The target was NADH dehydrogenase [ubiquinone] 1 alpha subcomplex assembly factor 3 from Rhodobacterales: MEINEVSFNGQPPVDSYGPGFFRVSNIIHKGALFLTLKGSIDWTGLDDLAAIIENKDDYDVVFIGMGKEISPLPKAISNRLEKAGVPFEVMNSPSACRTYNVLLSEERRVGLAVLPI

The starting binder was an antibody Fv: VH: EVQLVESGGGLVQPGGSLRLSCAASGFTSSKYFMHWVRQAPGKGLEWVASIYSDGSRKYYADSVKGRFTISADTSKNTAYLQMNSLRAEDTAVYYCARGGYYSSYFLYMAYWGQGTLVTVSS VL: DIQMTQSPSSLSASVGDRVTITCRASQSVEILLAWYQQKPGKAPKLLIYSASRLQSGVPSRFSGSRSGTDFTLTISSLQPEDFATYYCQQSFRSSYTFGEGTKVEIK

The two are predicted to dock like this:
Amino acid sequence: MEINEVSFNGQPPVDSYGPGFFRVSNIIHKGALFLTLKGSIDWTGLDDLAAIIENKDDYDVVFIGMGKEISPLPKAISNRLEKAGVPFEVMNSPSACRTYNVLLSEERRVGLAVLPI
Amino acid sequence: EVQLVESGGGLVQPGGSLRLSCAASGFTSSKYFMHWVRQAPGKGLEWVASIYSDGSRKYYADSVKGRFTISADTSKNTAYLQMNSLRAEDTAVYYCARGGYYSSYFLYMAYWGQGTLVTVSS
Amino acid sequence: DIQMTQSPSSLSASVGDRVTITCRASQSVEILLAWYQQKPGKAPKLLIYSASRLQSGVPSRFSGSRSGTDFTLTISSLQPEDFATYYCQQSFRSSYTFGEGTKVEIK
């Protein structure tokens, strides 16, 4: 496979984050961020579960970051993801980014769906 | 109904070999990690090896590297542990354990078999 | 490898007591920590996952919490069926390390 850049399983780690943004591959992403082995996917946040569901074969678990503070995933959302067979783990966004990076570095197939802090 | 059944345990001499099997049934997903965890008599749990369901991404504890080989056959829903160059300290009950595909079960050992005893003794 | 240090190694308590078991990770495991219960002669059972999430079918007297790399399993009112050994286990690194176990005995 021809690849212009080296990524873990074809997807980049999160380089850094701050209020309202994430840095990935030295590019600033404002707002919510969704990463899979396909790279960054257009995603507006938890109002767009279709993107997470449509890409579920790209990861064995997706880490869902709920923003600055830990917050439970709304039950309607978790029910839809479970019914669709989406394997997910919920945490605050900083923890999700760190967990994603570590597991990605061990070549685990992981996705990241994070709300900004 | 979800079930994991280990087999292949028994008595073996030091330096010998043994192959354990873990047959899974009742699971709805083909994507999972399978684990082998052992427990020596009167001791705690020790992780031994893990494999992703497609036969890729194998991990071993340092204590068994080079001697044990984990494998999987998705068509049979079965994982295997080939144990070579067995030592007395390998004496234990060997459990297979599995995460689920849904939710955070993927990352944890949500399902366990009953265990199979391996005794390494002259 | 990440070392998981449990304390105490054993304890005795009366029915109705509040029991607390701790587990310390040698480095961050975020929330990727589980607690298992094992009764003599039986396979382990998952109690708590993601540090604080209760597994389906587990009584609400069990709870888990985290403070940095310190994790706690609490049994709010010990019952006779809670006589068992409890293990923590991290899933953050692929070595899947277990704690040494805490044996809970009922007086």

The site combined an acidic stretch (Asp57, Asp60), strands carrying Val61, Phe63 and Glu89, a helix spanning Ser95 to Glu106, and a loop bearing Arg108 and Arg109. Target residues appear without a prefix, while H: and L: mark the binder's heavy and light chains, numbered sequentially rather than by an antibody scheme.

None of these binders was made or assayed; all structures and binding effects were predicted. Each step added one mutation to the baseline, the best design up to that point.

## Step 1: H:Ser104

Glycine in place of H:Ser104 was predicted to be neutral, so the baseline stayed. This CDR-H3 position lost its hydrogen bond to Glu89 but kept its backbone pairing with Phe88, against which H:Ser103 now packed. The hydroxyl appeared dispensable.

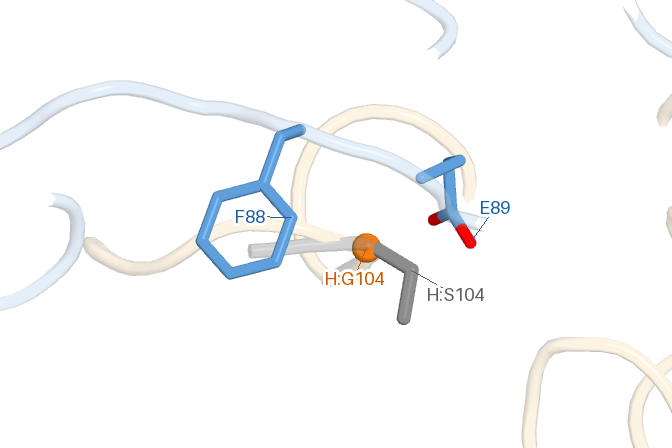
Glycine in place of H:Ser104 near Phe88 and Glu89, with the old side chain gray, the new orange and target residues blue. Here and below, any dashes link polar atoms that lie close in one sampled model; the text goes by what most predictions agree on, which may be fewer bonds.

## Step 2: L:Ser94

Asparagine in place of L:Ser94 was expected to lower affinity sharply and was dropped. The CDR-L3 serine had hydrogen-bonded to Glu106 through its backbone. The variant could not be placed reliably on the target, so crowding by the larger amide was only a guess.

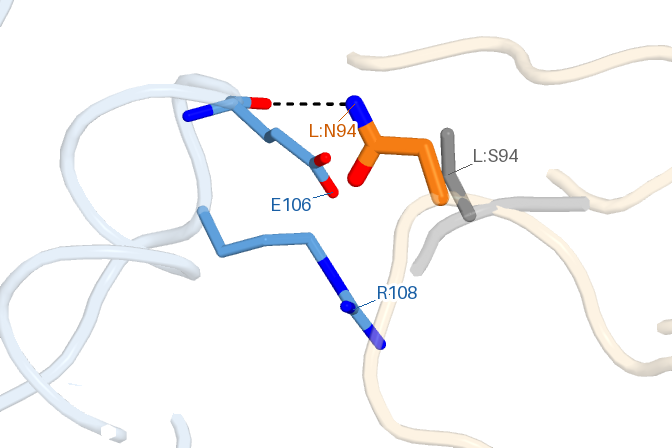
Asparagine in place of L:Ser94, with Glu106 and Arg108.

## Step 3: L:Ser94

The variant with alanine in place of L:Ser94 was predicted to bind better and became the baseline. The backbone bond to Glu106 survived, and new packing joined H:Tyr59 to Arg108, H:Phe106 to Val61 and L:Glu30 to Ser95. A small methyl group may have helped the loop settle.

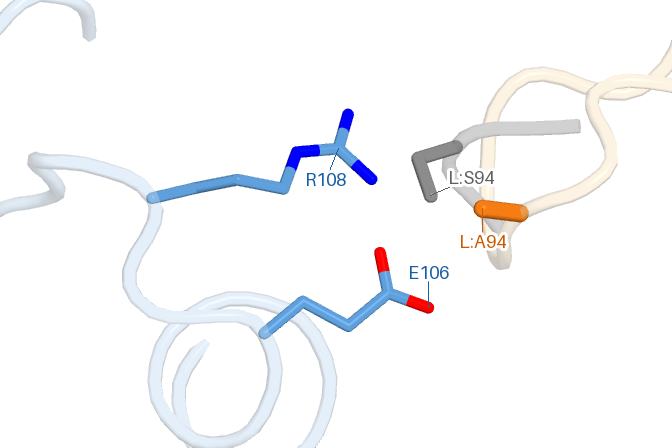
Alanine in place of L:Ser94, with Glu106 and Arg108.

## Step 4: L:Leu32

Phenylalanine in place of L:Leu32 was modelled as a severe impairment and was discarded. Leucine in CDR-L1 had rested against Thr99 and Leu103 on the helix. No dependable pose emerged, perhaps because a rigid ring could not fit that space.

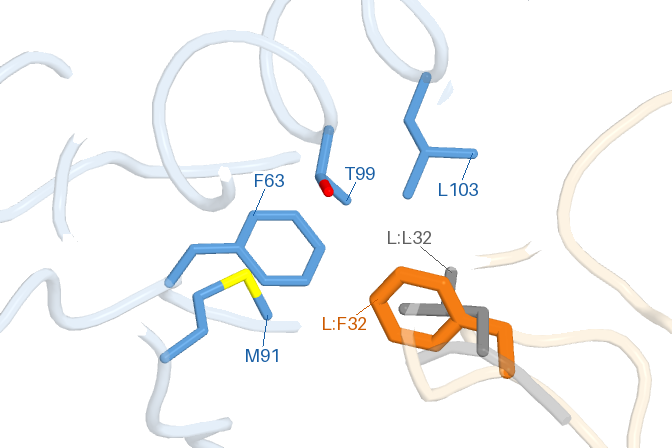
Phenylalanine in place of L:Leu32, with Phe63, Met91, Thr99 and Leu103.

## Step 5: H:Lys31

Arginine in place of H:Lys31 was a predicted gain and was carried forward. The CDR-H1 lysine had formed a salt bridge with Asp57. Arginine instead bridged to Asp60, which H:Arg57 released, hydrogen-bonded to the backbones of the target's Asp57 and Tyr59, and packed against Asp57 and Arg109. Its broad guanidinium group can donate several hydrogen bonds at once, which plausibly outweighed repulsion from Arg109.

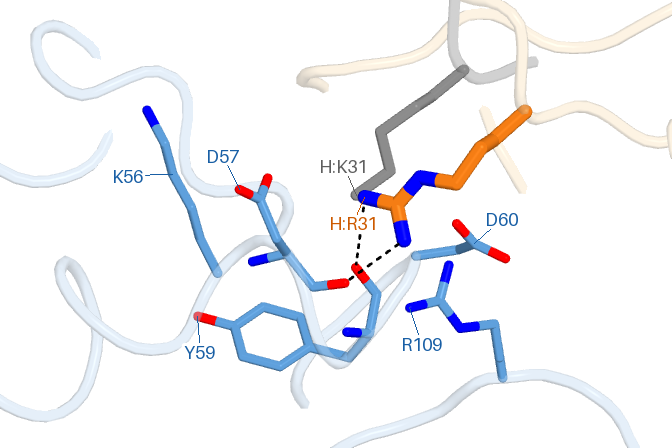
Arginine in place of H:Lys31, with the target's Asp57, Tyr59, Asp60 and Arg109.

## Step 6: L:Phe92

Isoleucine in place of L:Phe92 was expected to leave affinity intact and was not adopted. This CDR-L3 position lost its packing with Thr99, and L:Leu32 left Leu103. Contact with Val102 and the backbone bond to Arg108 remained, and apparently sufficed.

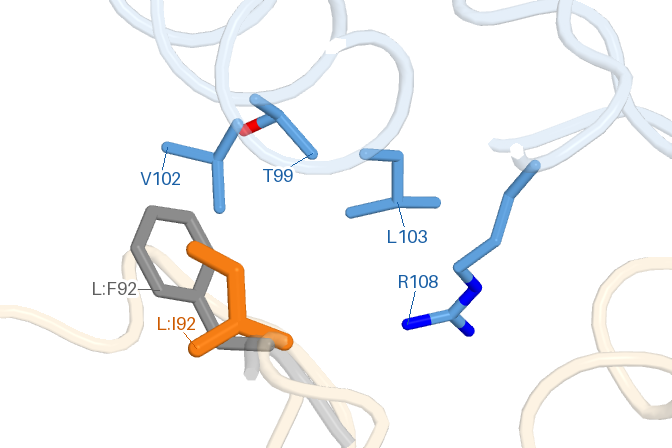
Isoleucine in place of L:Phe92, with Thr99, Val102, Leu103 and Arg108.

## Step 7: H:Arg57

The variant with tyrosine in place of H:Arg57 was predicted to bind far worse and was rejected. The CDR-H2 arginine had lain against Glu107 and hydrogen-bonded to its backbone. Tyrosine left the binding geometry uncertain; its bulky ring may have fitted this loop poorly.

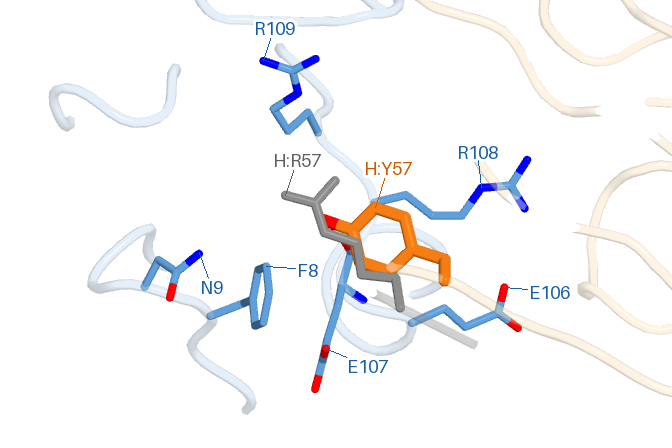
Tyrosine in place of H:Arg57, with Phe8, Asn9 and Glu106 through Arg109.

## Step 8: L:Ser50

Asparagine in place of L:Ser50 was a computed impairment, so serine stayed. Both residues hydrogen-bonded to Glu89 from CDR-L2, but H:Arg31, H:Arg57 and H:Leu107 each lost some packing, while L:Tyr96 gained a bond to Glu106. Accommodating the longer side chain may have disturbed the heavy chain's fit.

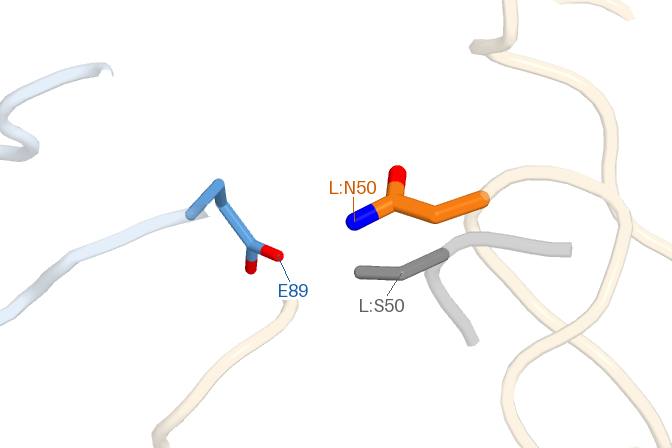
Asparagine in place of L:Ser50, with Glu89.

## Step 9: L:Ala94

Glycine in place of L:Ala94 was a large predicted loss and was set aside. The backbone bond to Glu106 persisted, yet heavy-chain packing against Asp57, Val61 and Gly85 disappeared. Glycine allows more backbone motion, so removing the methyl may have loosened CDR-L3.

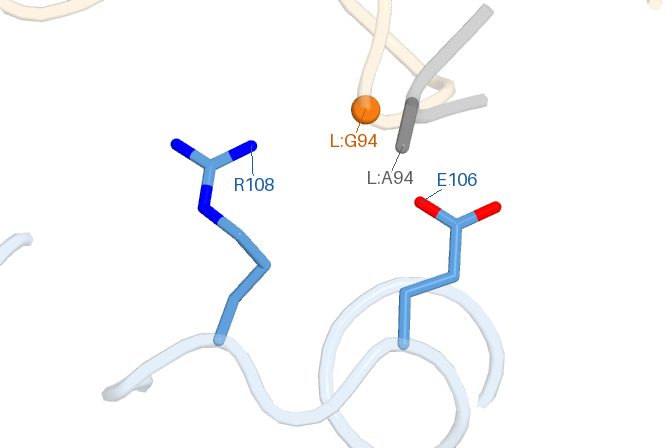
Glycine in place of L:Ala94, with Glu106 and Arg108.

## Step 10: H:Tyr59

Phenylalanine in place of H:Tyr59 was expected to preserve affinity, and the baseline stood. Without its hydroxyl, the CDR-H2 ring lost a hydrogen bond to the Glu106 backbone and only grazed Glu106 and Arg108. A new bond from H:Tyr108 to Glu89 may have compensated.

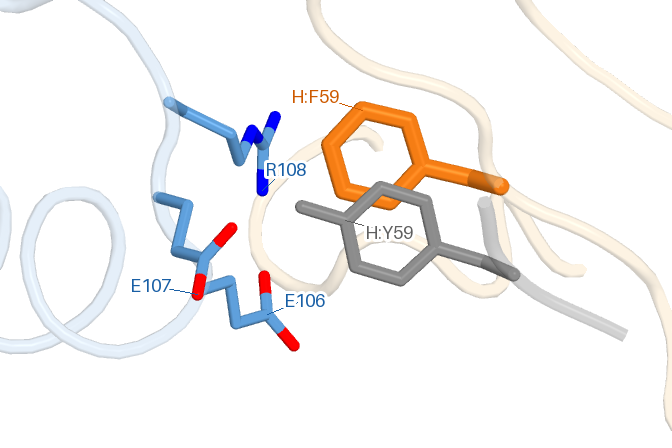
Phenylalanine in place of H:Tyr59, with Glu106, Glu107 and Arg108.

## Step 11: L:Glu30

The variant with aspartate in place of L:Glu30 was predicted to bind much worse and was dropped. This CDR-L1 residue still hydrogen-bonded to Ser95 and now touched Met91, but its salt bridge to Arg98 vanished. The pose shifted, and H:Leu107 left Phe63. Aspartate has the same charge but is one carbon shorter, suggesting that reach mattered.

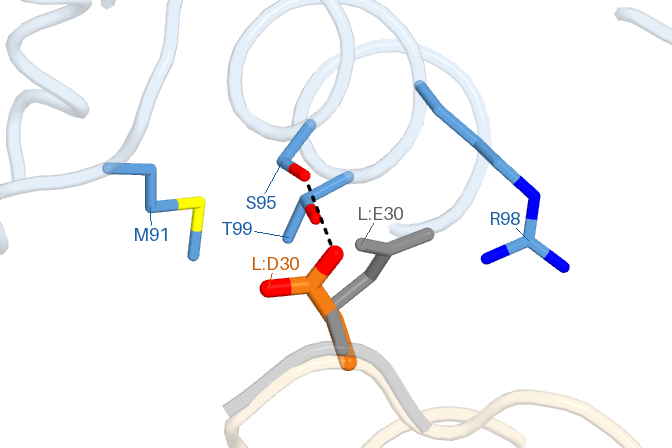
Aspartate in place of L:Glu30, with Met91, Ser95 and Arg98.

## Step 12: H:Tyr52

Leucine in place of H:Tyr52 was modelled as a major impairment and was rejected. The CDR-H2 tyrosine had packed against Asp60 and Arg109 while hydrogen-bonding to Asp60. Leucine kept only the Asp60 packing, so a purely hydrophobic group seemed inadequate for this charged patch.

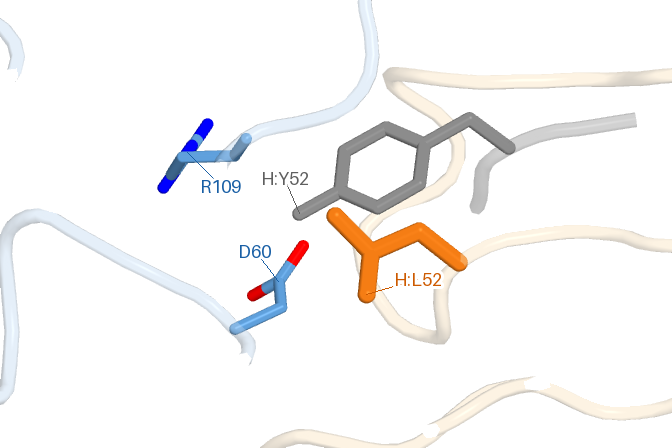
Leucine in place of H:Tyr52, with Asp60 and Arg109.

## Step 13: H:Tyr102

For phenylalanine in place of H:Tyr102, the computed verdict was neutral, and tyrosine remained. The CDR-H3 ring went from resting on Gly85 to brushing Gly85 and Val86, suggesting that its hydroxyl contributed little.

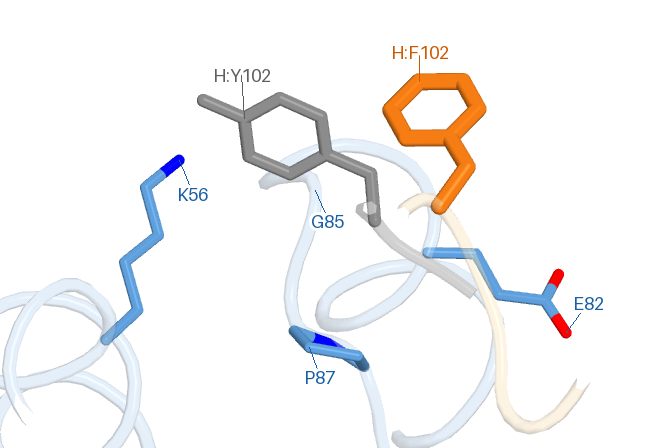
Phenylalanine in place of H:Tyr102, with Lys56, Glu82, Gly85 and Pro87.

## Step 14: L:Arg93

Tyrosine in place of L:Arg93 was expected to leave affinity about the same and was not kept. The CDR-L3 salt bridge to Glu106 disappeared, while packing against Val102 persisted and H:Arg31 gained a bridge to Asp57. The lost charge pair was apparently either minor or offset.

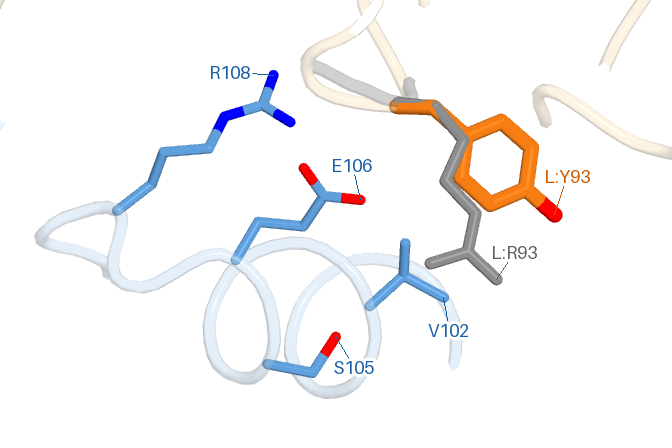
Tyrosine in place of L:Arg93, with Val102, Ser105, Glu106 and Arg108.

## Step 15: H:Arg57

The variant with asparagine in place of H:Arg57 was predicted to bind about as well, leaving the baseline unchanged. Asparagine stopped packing against Glu107 but kept the bond to its backbone and added one to Arg109. Hydrogen bonding seemed more important here than positive charge.

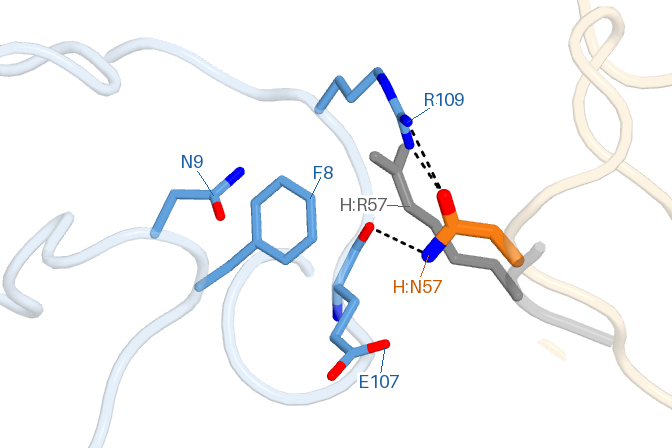
Asparagine in place of H:Arg57, with Phe8, Asn9, Glu107 and Arg109.

## Step 16: H:Arg31

Leucine in place of H:Arg31 was a predicted impairment and was discarded. It made no lasting contact with the target, and H:Tyr52 stopped packing against Asp60. Losing arginine's salt bridge and hydrogen bonds was the likely cause.

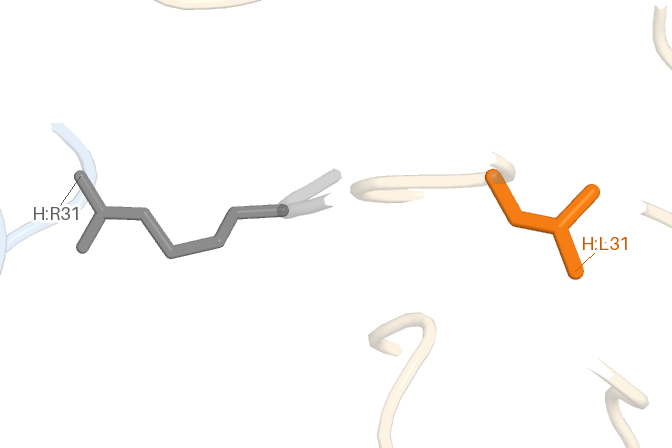
Leucine in place of H:Arg31, with the old binder laid onto the new pose.

## Step 17: H:Tyr105

Lysine in place of H:Tyr105 was a computed gain and became the baseline. Neither residue steadily touched the target from this CDR-H3 position. Elsewhere, H:Ser104 bonded to Glu89, H:Phe106 packed against Val61, and H:Arg31 traded its other Asp57 contacts for a salt bridge. The effect seemed indirect, and the contacts did not reveal how lysine produced it.

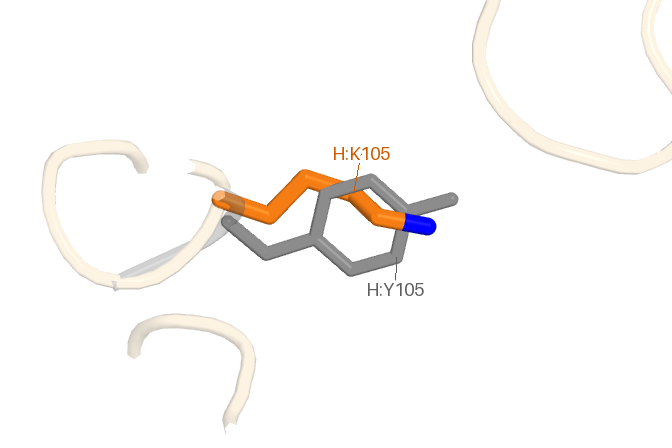
Lysine in place of H:Tyr105, with no target residue near enough to draw.

## The resulting design

The best design carried alanine in place of L:Ser94, arginine in place of H:Lys31 and lysine in place of H:Tyr105: VH: EVQLVESGGGLVQPGGSLRLSCAASGFTSSRYFMHWVRQAPGKGLEWVASIYSDGSRKYYADSVKGRFTISADTSKNTAYLQMNSLRAEDTAVYYCARGGYYSSKFLYMAYWGQGTLVTVSS VL: DIQMTQSPSSLSASVGDRVTITCRASQSVEILLAWYQQKPGKAPKLLIYSASRLQSGVPSRFSGSRSGTDFTLTISSLQPEDFATYYCQQSFRASYTFGEGTKVEIK

It was predicted to bind far better than the starting antibody, with a confidently modelled interface.

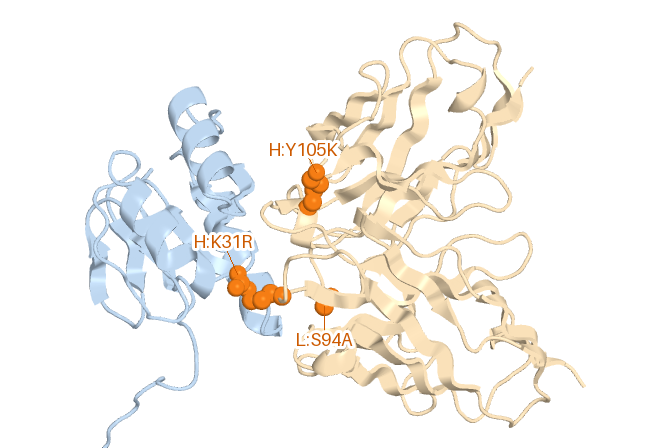
The final complex, with the target pale blue, the binder pale orange and the mutated side chains as orange spheres.

On the heavy chain, the predictions favored arginine at H:31 and tyrosine at H:52 around Asp60, with a non-aromatic hydrogen-bond donor at H:57 facing Glu107. Lysine was preferred to tyrosine at H:105. H:Phe106 and H:Leu107 covered the Val61 and Phe63 patch, though neither was varied.

On the light chain, they favored glutamate at L:30 to reach Arg98, leucine at L:32 against Thr99 and Leu103, serine at L:50 beside Glu89, and alanine at L:94 beside Glu106. Either hydrophobic residue tried at L:92 served against Val102.

The hydroxyls at H:59, H:102 and H:104 and the charges at H:57 and L:93 appeared individually dispensable. The predictions argued against added bulk at L:32, L:50 or L:94, glycine at L:94, a shorter acid at L:30, tyrosine at H:57, and leucine at H:31 or H:52, where the target offered charged partners.